The starting design was a nanobody modelled against a bacterial fasciclin domain-containing protein.

Target sequence: MPAKIRRKKFRGRQSNERAAAVKAAGLVETLQGAGPFTVFAPTNEAFNLLPAGTVDDLVKPGNQATLTAILTYHVVPGRLDSKELEKRARKNGGKAELTTVQGAKLWVMKDDAGNWWVTDGKGGTAKITIANVHQKNGVIHVIDHVLMPAP

Starting nanobody: QVQLVESGGGLVQPGGSLRLSCAASGFFDSIAIMAWFRQAPGKEREGVSWLLLDDGRTTYVDSVKDRFTISRHNANNTVYLQMNMLKPEDTAIYYCAAIATVRRGDGFVLRFYWGQGTQVTVSS

This is the structural model for those sequences.
């Protein structure tokens, strides 16, 4: 059976869910090409936390460069499962510093409770809610907020 | 479809320099990033440097910072990687990549386009 999250019905929210699903599918499709890549994949609910109209504005033709920057900010070269993230964090004072395909940095750390967090260039944080989704060409970490690079 | 052709690889002594070129052709007005990746023997492909075509910002992984320079020739869709102070650990196949947002239905996906690779060998 496919994951139950995809089958959960949210009446009255279909347009936002379709836009978010298209964005998530685009990030997952990155792993169908040559890799390896690690993808921090926001949920549909993570996209819904963006200010109203944000996704609609980003998909306009004049914003393609901004959209590409945000999408590629969620992609890191290499196969970085939680074991590798923990190793890198230990070598760097508890915080793994990752260079994204967009070029800006992400910082990944594990808190005292064992939860994994990602800090973006705008100081926002996202929790990794499902880690280590292994794929042929990489790893997916599901996150609860959209990551944003600094301007 | 975008086509990428790398050139400029070869054999060089430690401390030497090489300049790689990547010529892009085909339909490319959706390309936002040109990049260099490399794959050393027995290792997975890793990123080296990125050039954002919109504003010209460049990024480097730490292991090549201050030794490698990515640049663009404005007139002919060619991206270069100047590699100075080469070390044996820089030995790899170097790949050019173009990263585009491509329309899919009513949304967009990221698409990577790759060249064939060019061998760089740094030997004592």
């Amino acid at each position: 059976m496919p994951a139950k999250i995809r089958r959960k019905k949210f009446r009255g929210r279909q347009s936002n869910e379709r836009a978010a699903a298209v964005k998530a599918a685009g990030l997952v499709e990155t792993l169908q090409g040559a890799g390896p890549f690690t993808v921090f994949a926001p949920t549909n609910e993570a996209f819904n936390l963006l200010p109203a109209g944000t996704v609609d504005d980003l998909v306009k033709p004049g914003n393609q460069a901004t959209l590409t920057a945000i999408l590629t900010y969620h992609v890191v070269p290499g196969r970085l499962d939680s074991k590798e993230l923990e190793k890198r964090a230990r070598k760097n004072g508890g915080k793994a510093e990752l260079t994204t395909v967009q070029g800006a940095k992400l910082w990944v750390m594990k808190d005292d409770a064992g939860n994994w967090w990602v800090t973006d260039g705008k100081g926002g944080t996202a929790k990794i809610t499902i880690a280590n989704v292994h794929q042929k060409n990489g790893v997916i970490h599901v996150i609860d907020h959209v990551l944003m690079p600094a301007p | 479809q975008v086509q990428l052709v790398e050139s400029g690889g070869g054999l060089v002594q430690p401390g030497g320099s090489l300049r790689l070129s990547c010529a892009a052709s085909g339909f490319f007005d959706s390309i936002a990033i040109m990049a260099w990746f490399r794959q050393a023997p027995g290792k997975e492909r890793e990123g080296v440097s990125w050039l954002l075509l919109d504003d010209g910002r460049t990024t480097y992984v730490d292991s090549v910072k201050d030794r490698f320079t990515i640049s663009r020739h404005n007139a002919n869709n060619t991206v270069y990687l100047q590699m100075n102070m080469l070390k044996p650990e820089d030995t790899a196949i170097y790949y050019c990549a173009a990263i585009a947002t491509v329309r899919r239905g009513d949304g967009f996906v990221l698409r990577f386009y790759w060249g064939q690779g060019t061998q760089v060998t740094v030997s004592s």

Residues are numbered sequentially along each chain, not by an antibody scheme. All structures and outcomes here are computed predictions, and none was measured.

The binder's CDR3 ran from the target helix bearing Gln64, Thr68 and Thr72 to the strand bearing Glu29 and Thr30. CDR1 leaned on that helix, while CDR2 reached the loop around target Val101. Each mutant was built on, and compared with, the best design so far, called the incumbent.

Thr101→Ile/Arg104→Lys/Leu110→Ile scored far below the starting design. No reliable pose emerged, so only the old contacts offer clues. Thr101 had hydrogen-bonded to target Thr68, which an isoleucine side chain cannot do. Lysine kept the charge Arg104 had paired with target Glu29, and isoleucine reshaped the side chain facing target Leu71 and Thr72.

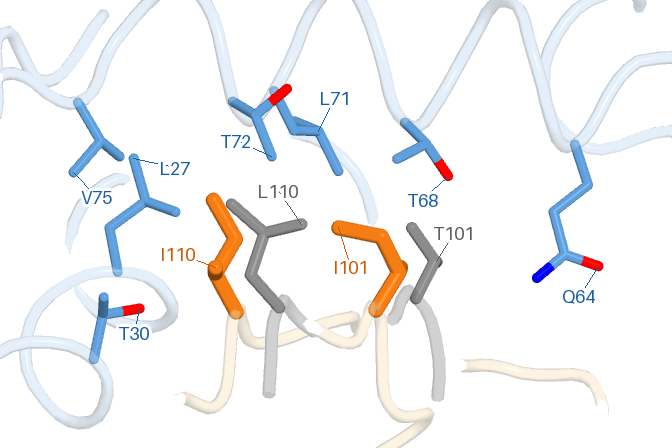
Leu110→Ile and Thr101→Ile near target Thr68, Leu71 and Thr72, with old side chains gray, new ones orange and target residues blue. Only one of the repeated predictions is pictured each time, with dashes for its possible hydrogen bonds; only those that persist from model to model count as bonds in the text.

Ile99→Gln/Thr101→Tyr was predicted to be strongly deleterious, and its placement was uncertain. Ile99 had only grazed target Thr72 and Val101. Glutamine made that spot polar, while tyrosine may have been too long to reproduce threonine's bond to target Thr68.

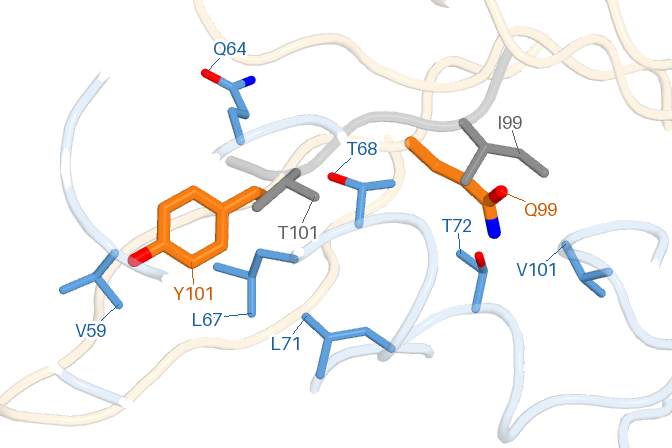
Thr101→Tyr and Ile99→Gln beside target Thr68, Thr72 and Val101.

With Met34→Ile/Thr101→Leu/Arg111→Pro, the modelled interface deteriorated and the pose became unreliable. Met34, in CDR1, had made no consistent contact. The other replacements removed the Thr101 hydroxyl and Arg111's salt bridge to target Glu29, and proline also constrains the backbone.

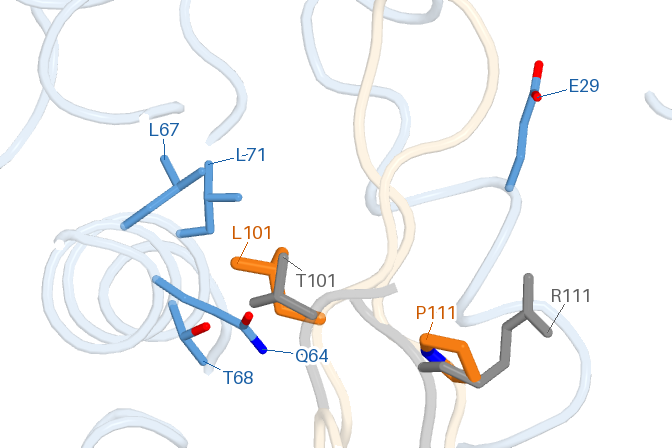
Thr101→Leu and Arg111→Pro with target Glu29, Gln64 and Thr68.

Thr101→Asn/Val109→Ser scored below the incumbent, without a settled pose. Asparagine is polar but reaches differently from threonine, and serine offers less nonpolar surface than Val109 had laid against target Gly26. Either could have mattered.

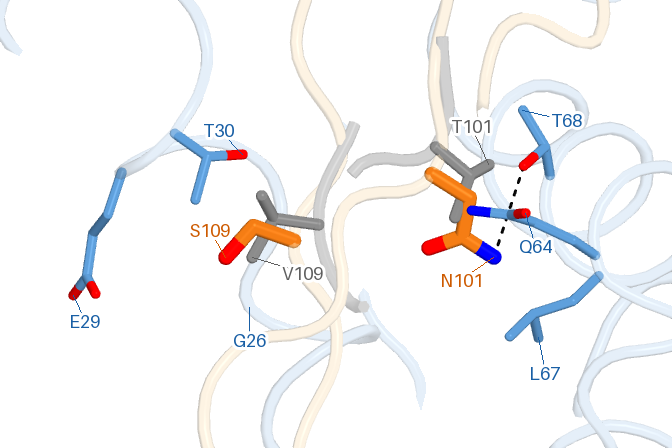
Thr101→Asn and Val109→Ser near target Gly26, Gln64 and Thr68.

Phe108→Met/Val109→Asn/Arg111→Tyr was predicted to be deleterious. The model could not place it with confidence. It gave up the ring resting on target Val59 and Leu67, the nonpolar contact with target Gly26 and a charge facing target Glu29.

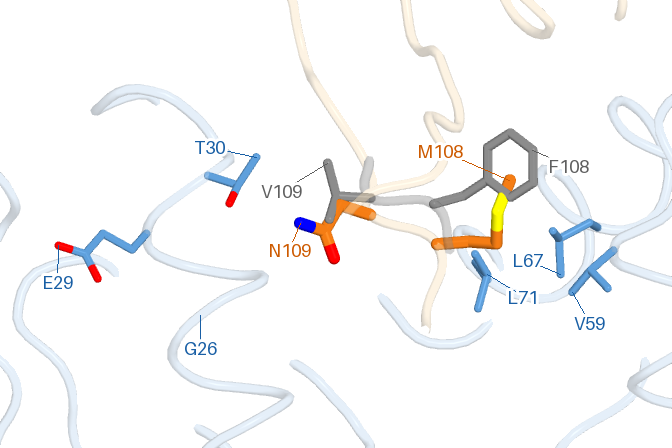
Phe108→Met and Val109→Asn with target Gly26, Val59 and Leu67.

The modelled interface deteriorated sharply with Arg57→Val/Thr59→Asp/Asp106→Arg, which had no dependable pose. Arg57 and Asp106 had been peripheral, whereas Thr59, in CDR2, had rested on target Gly103. A carboxylate there may be costly to shield from water.

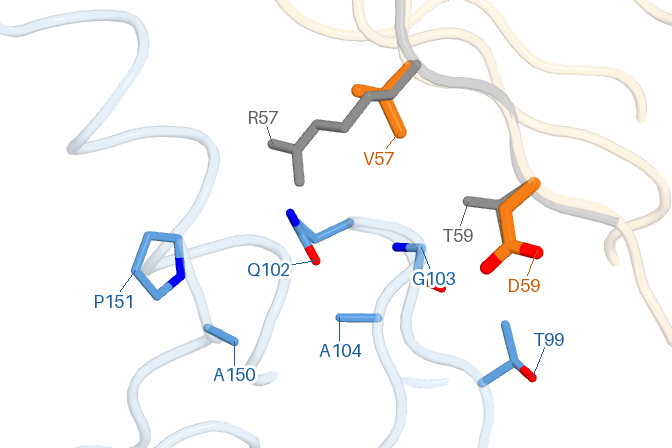
Thr59→Asp and Arg57→Val near target Gln102 and Gly103, with the mutant laid onto the earlier pose.

Leu52→Tyr/Arg104→Tyr/Phe108→Trp was predicted to be neutral and was not kept. Trp108 retained target Val59 and Leu67 and extended to Phe47, Val55 and Leu71, suggesting room for a larger ring. Tyr52 met target Ala69, but Tyr104 lost the salt bridge to target Glu29. Gains and losses may have cancelled.

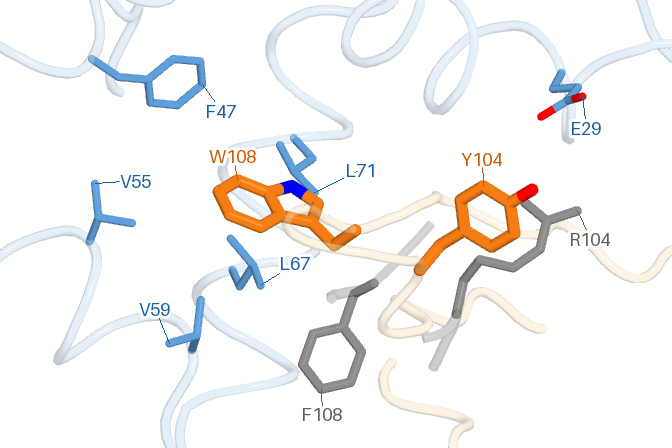
Phe108→Trp and Arg104→Tyr with target Glu29, Phe47, Val59 and Leu67.

Ser30→Arg/Phe112→Ile scored above the starting design and became the incumbent. Ile112 still covered target Thr30 and Phe37 but no longer reached target Val101. In CDR1, Ser30 had skimmed target Gln64, and Arg30 found no lasting partner. These contacts do not explain the gain.

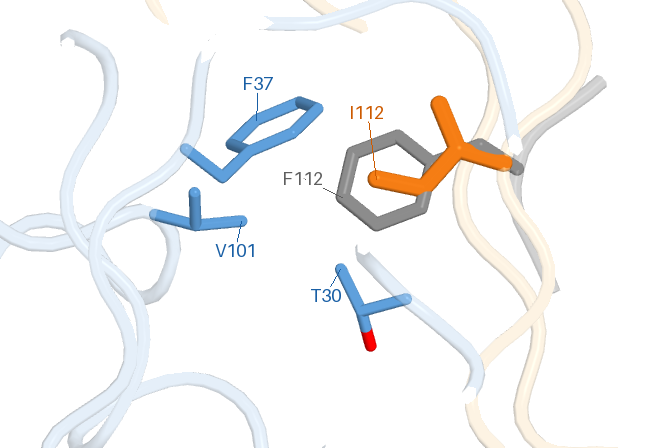
Phe112→Ile beside target Thr30, Phe37 and Val101.

Thr59→Asp/Arg104→Tyr/Phe108→Leu scored far below this new incumbent, with no trustworthy pose. Tyr104 had been tolerated alongside Trp108, so suspicion falls more on the smaller side chain facing target Val59 and Leu67, or on the charge near target Gly103.

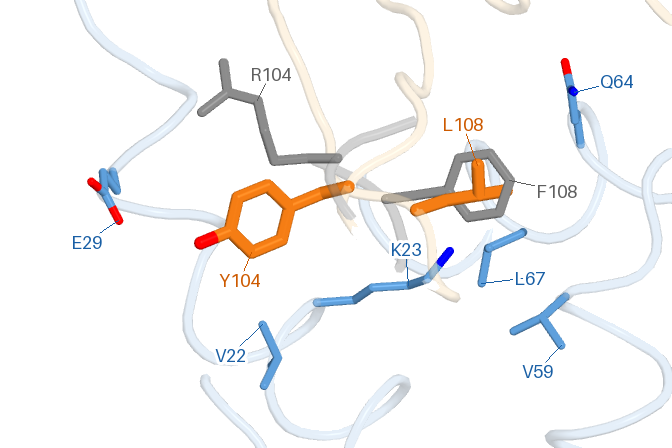
Phe108→Leu and Arg104→Tyr near target Glu29, Val59 and Leu67.

For Ala100→Gly/Thr101→Leu/Val109→Ser, the prediction was deleterious and the pose unresolved. Ala100 had no regular partner, though glycine could loosen CDR3. The hydroxyl bonded to target Thr68 was removed again, along with the valine lying against target Gly26 and Glu29.

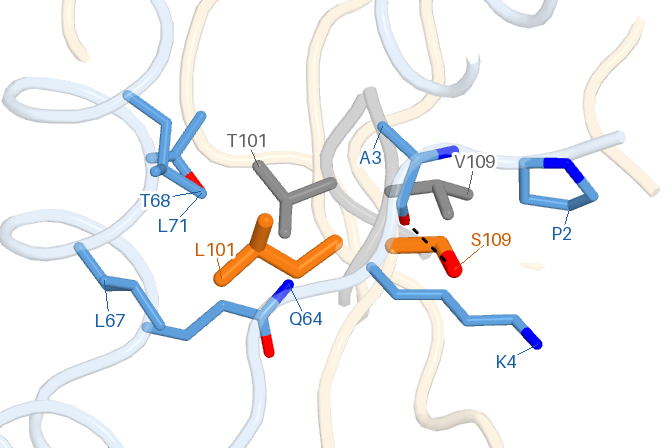
Thr101→Leu and Val109→Ser, shown with target Gln64, Leu67 and Thr68.

Ile33→Thr/Val109→Pro made the modelled interface deteriorate severely, leaving its geometry in doubt. Threonine reduced the hydrophobic surface that Ile33 had presented to target Thr72 and Val101. Proline may have distorted CDR3 beside the target's Glu29 strand.

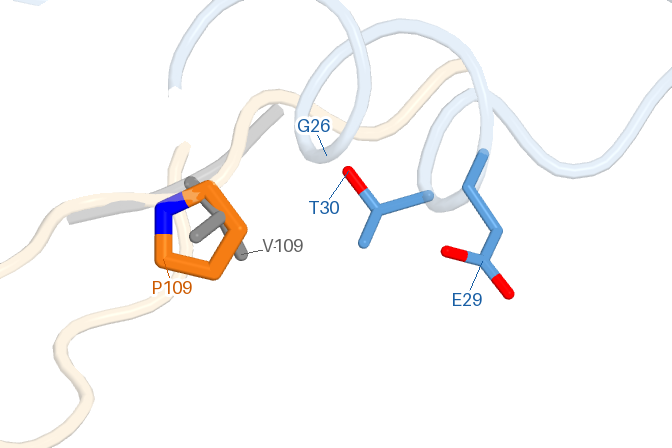
Val109→Pro next to target Gly26, Glu29 and Thr30.

Asp54→Val/Ile112→Pro scored below the incumbent. The pose shifted, and Val54 settled against target Ala65, which aspartate had only brushed. Pro112 kept target Thr30 but lost target Phe37. Proline also lacks a backbone NH, a plausible handicap alongside a strand.

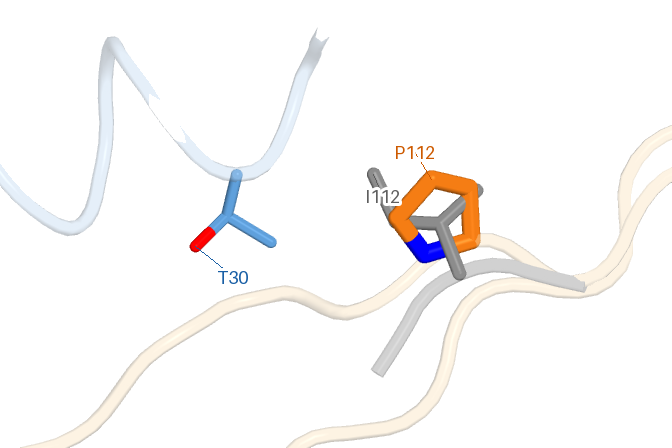
Ile112→Pro beside target Thr30, with the old binder laid onto the new pose.

A strongly deleterious prediction followed Thr101→Ile/Phe108→Thr, for which no clear pose was found. Both replacements affected contacts with the same helical region of the target, removing the hydroxyl at Thr68 and the ring on Val59 and Leu67.

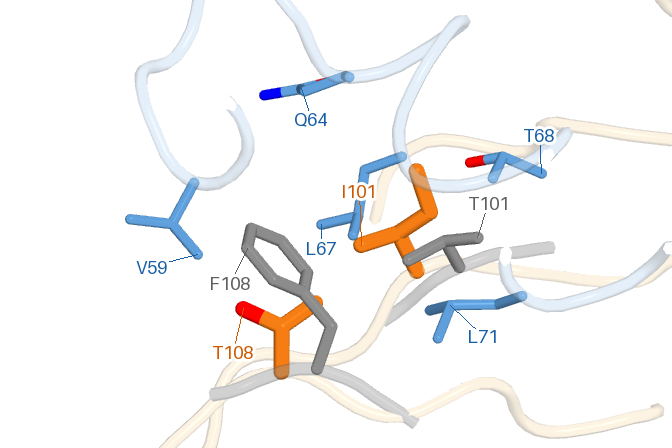
Phe108→Thr and Thr101→Ile with target Val59, Leu67 and Thr68.

Ile33→Gly/Val109→Ser scored far below the incumbent and could not be positioned reliably. Glycine left no side chain for target Thr72 and Val101, and serine offered less to target Gly26 and Glu29, probably thinning the packing in both places.

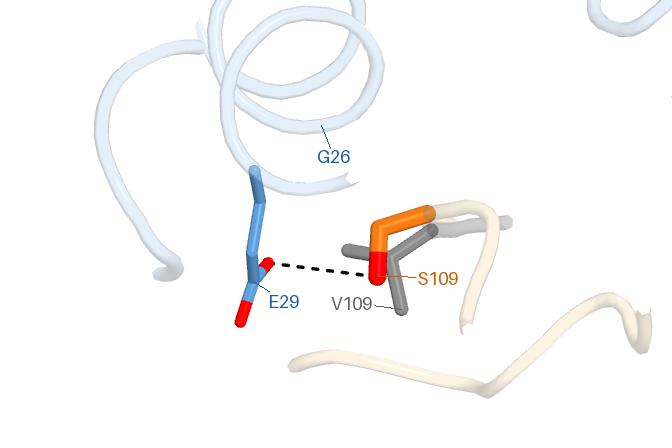
Val109→Ser beside target Gly26 and Glu29.

Under Asp54→Ile/Leu110→Ile/Ile112→Arg, the modelled interface deteriorated greatly and lacked a credible pose. Asp54 had been marginal. Arginine brought charge to the patch at target Thr30 and Phe37, and isoleucine's earlier branching may have fitted target Leu71 and Thr72 poorly.

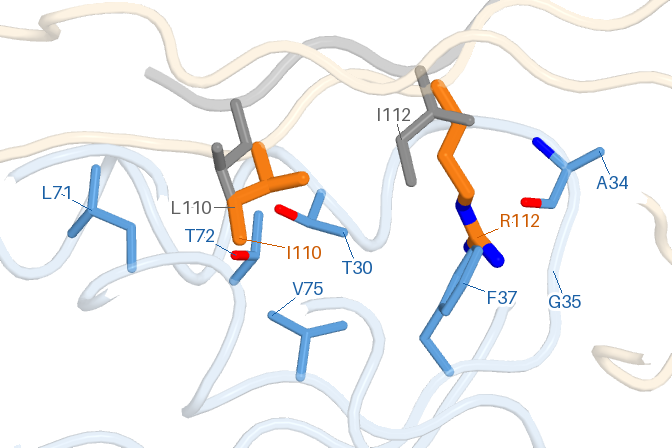
Leu110→Ile and Ile112→Arg near target Thr30, Phe37, Leu71 and Thr72, with the mutant laid onto the earlier pose.

Ile33→Phe/Leu52→Asn/Ile99→Phe was predicted to be strongly beneficial and was carried forward. In a shifted pose, Phe33 lay along target Ala65, Thr68 and Ala69. Phe99 covered target Thr72 and Val101, formerly the partners of Ile33. Asn52 gave up leucine's contact with target Gln102 and just reached Ala65. The rings plausibly covered the helix's small side chains more fully, though no replacement was tested alone.

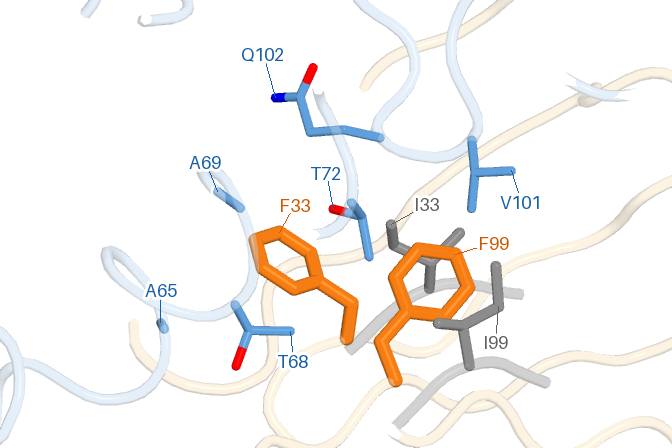
Ile33→Phe and Ile99→Phe with target Ala65, Thr68, Ala69, Thr72 and Val101.

The modelled interface improved with Ala32→Asp/Arg57→Ser/Ala100→Leu, which took over as the incumbent. Asp32 kept alanine's packing on target Ala65 and Thr68 and added hydrogen bonds to target Gln64 and Thr68. Position 57 stayed clear of the target, and position 100 still only grazed Thr68. Aspartate is the likeliest contributor, but backbone hydrogen bonds also appeared from binder Val2 to target Gln32 and from binder Thr101 to target Thr68.

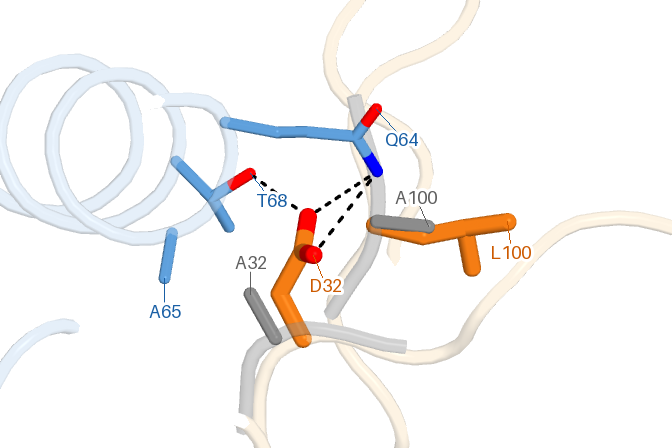
Ala32→Asp and Ala100→Leu beside target Gln64, Ala65 and Thr68.

That mutant was the best overall, scoring far above the start with a confidently predicted interface. It carried Ser30→Arg/Ala32→Asp/Ile33→Phe/Leu52→Asn/Arg57→Ser/Ile99→Phe/Ala100→Leu/Phe112→Ile.

Final nanobody: QVQLVESGGGLVQPGGSLRLSCAASGFFDRIDFMAWFRQAPGKEREGVSWLNLDDGSTTYVDSVKDRFTISRHNANNTVYLQMNMLKPEDTAIYYCAAFLTVRRGDGFVLRIYWGQGTQVTVSS

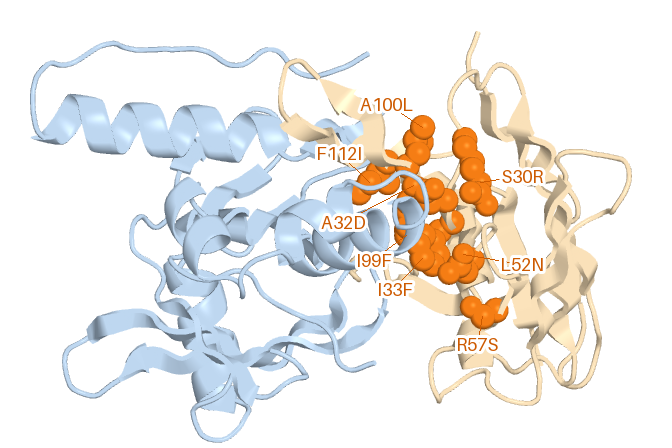
The whole final complex, with the target pale blue, the binder pale orange and side chains that differ from the start as orange spheres.

The predictions favored a binder that gripped both the target's Gln64–Thr72 helix and its Leu27–Leu31 edge. On the helix, they favored aromatic rings at binder positions 33 and 99, with short hydrogen-bonding side chains, Asp32 and Thr101, facing target Thr68. Position 108 suited a large aromatic against target Val59 and Leu67, and position 110 suited leucine against target Leu71 and Thr72. Along the edge, binder Leu110 and Ile112 formed backbone hydrogen bonds with the target, Val109 supplied packing, and Arg104 and Arg111 paired with target Glu29. Binder Trp50 and Trp114, never varied, supported the interface near target Val101 and Phe37 respectively.

The predictions disfavored every mutant that replaced binder Thr101, Val109, Leu110 or Arg111. They also argued against shrinking position 33 or 108, aspartate at 59, and proline or arginine at 112. Because replacements always came in groups, these cautions are inferences, best supported for the repeatedly varied Thr101 and Val109.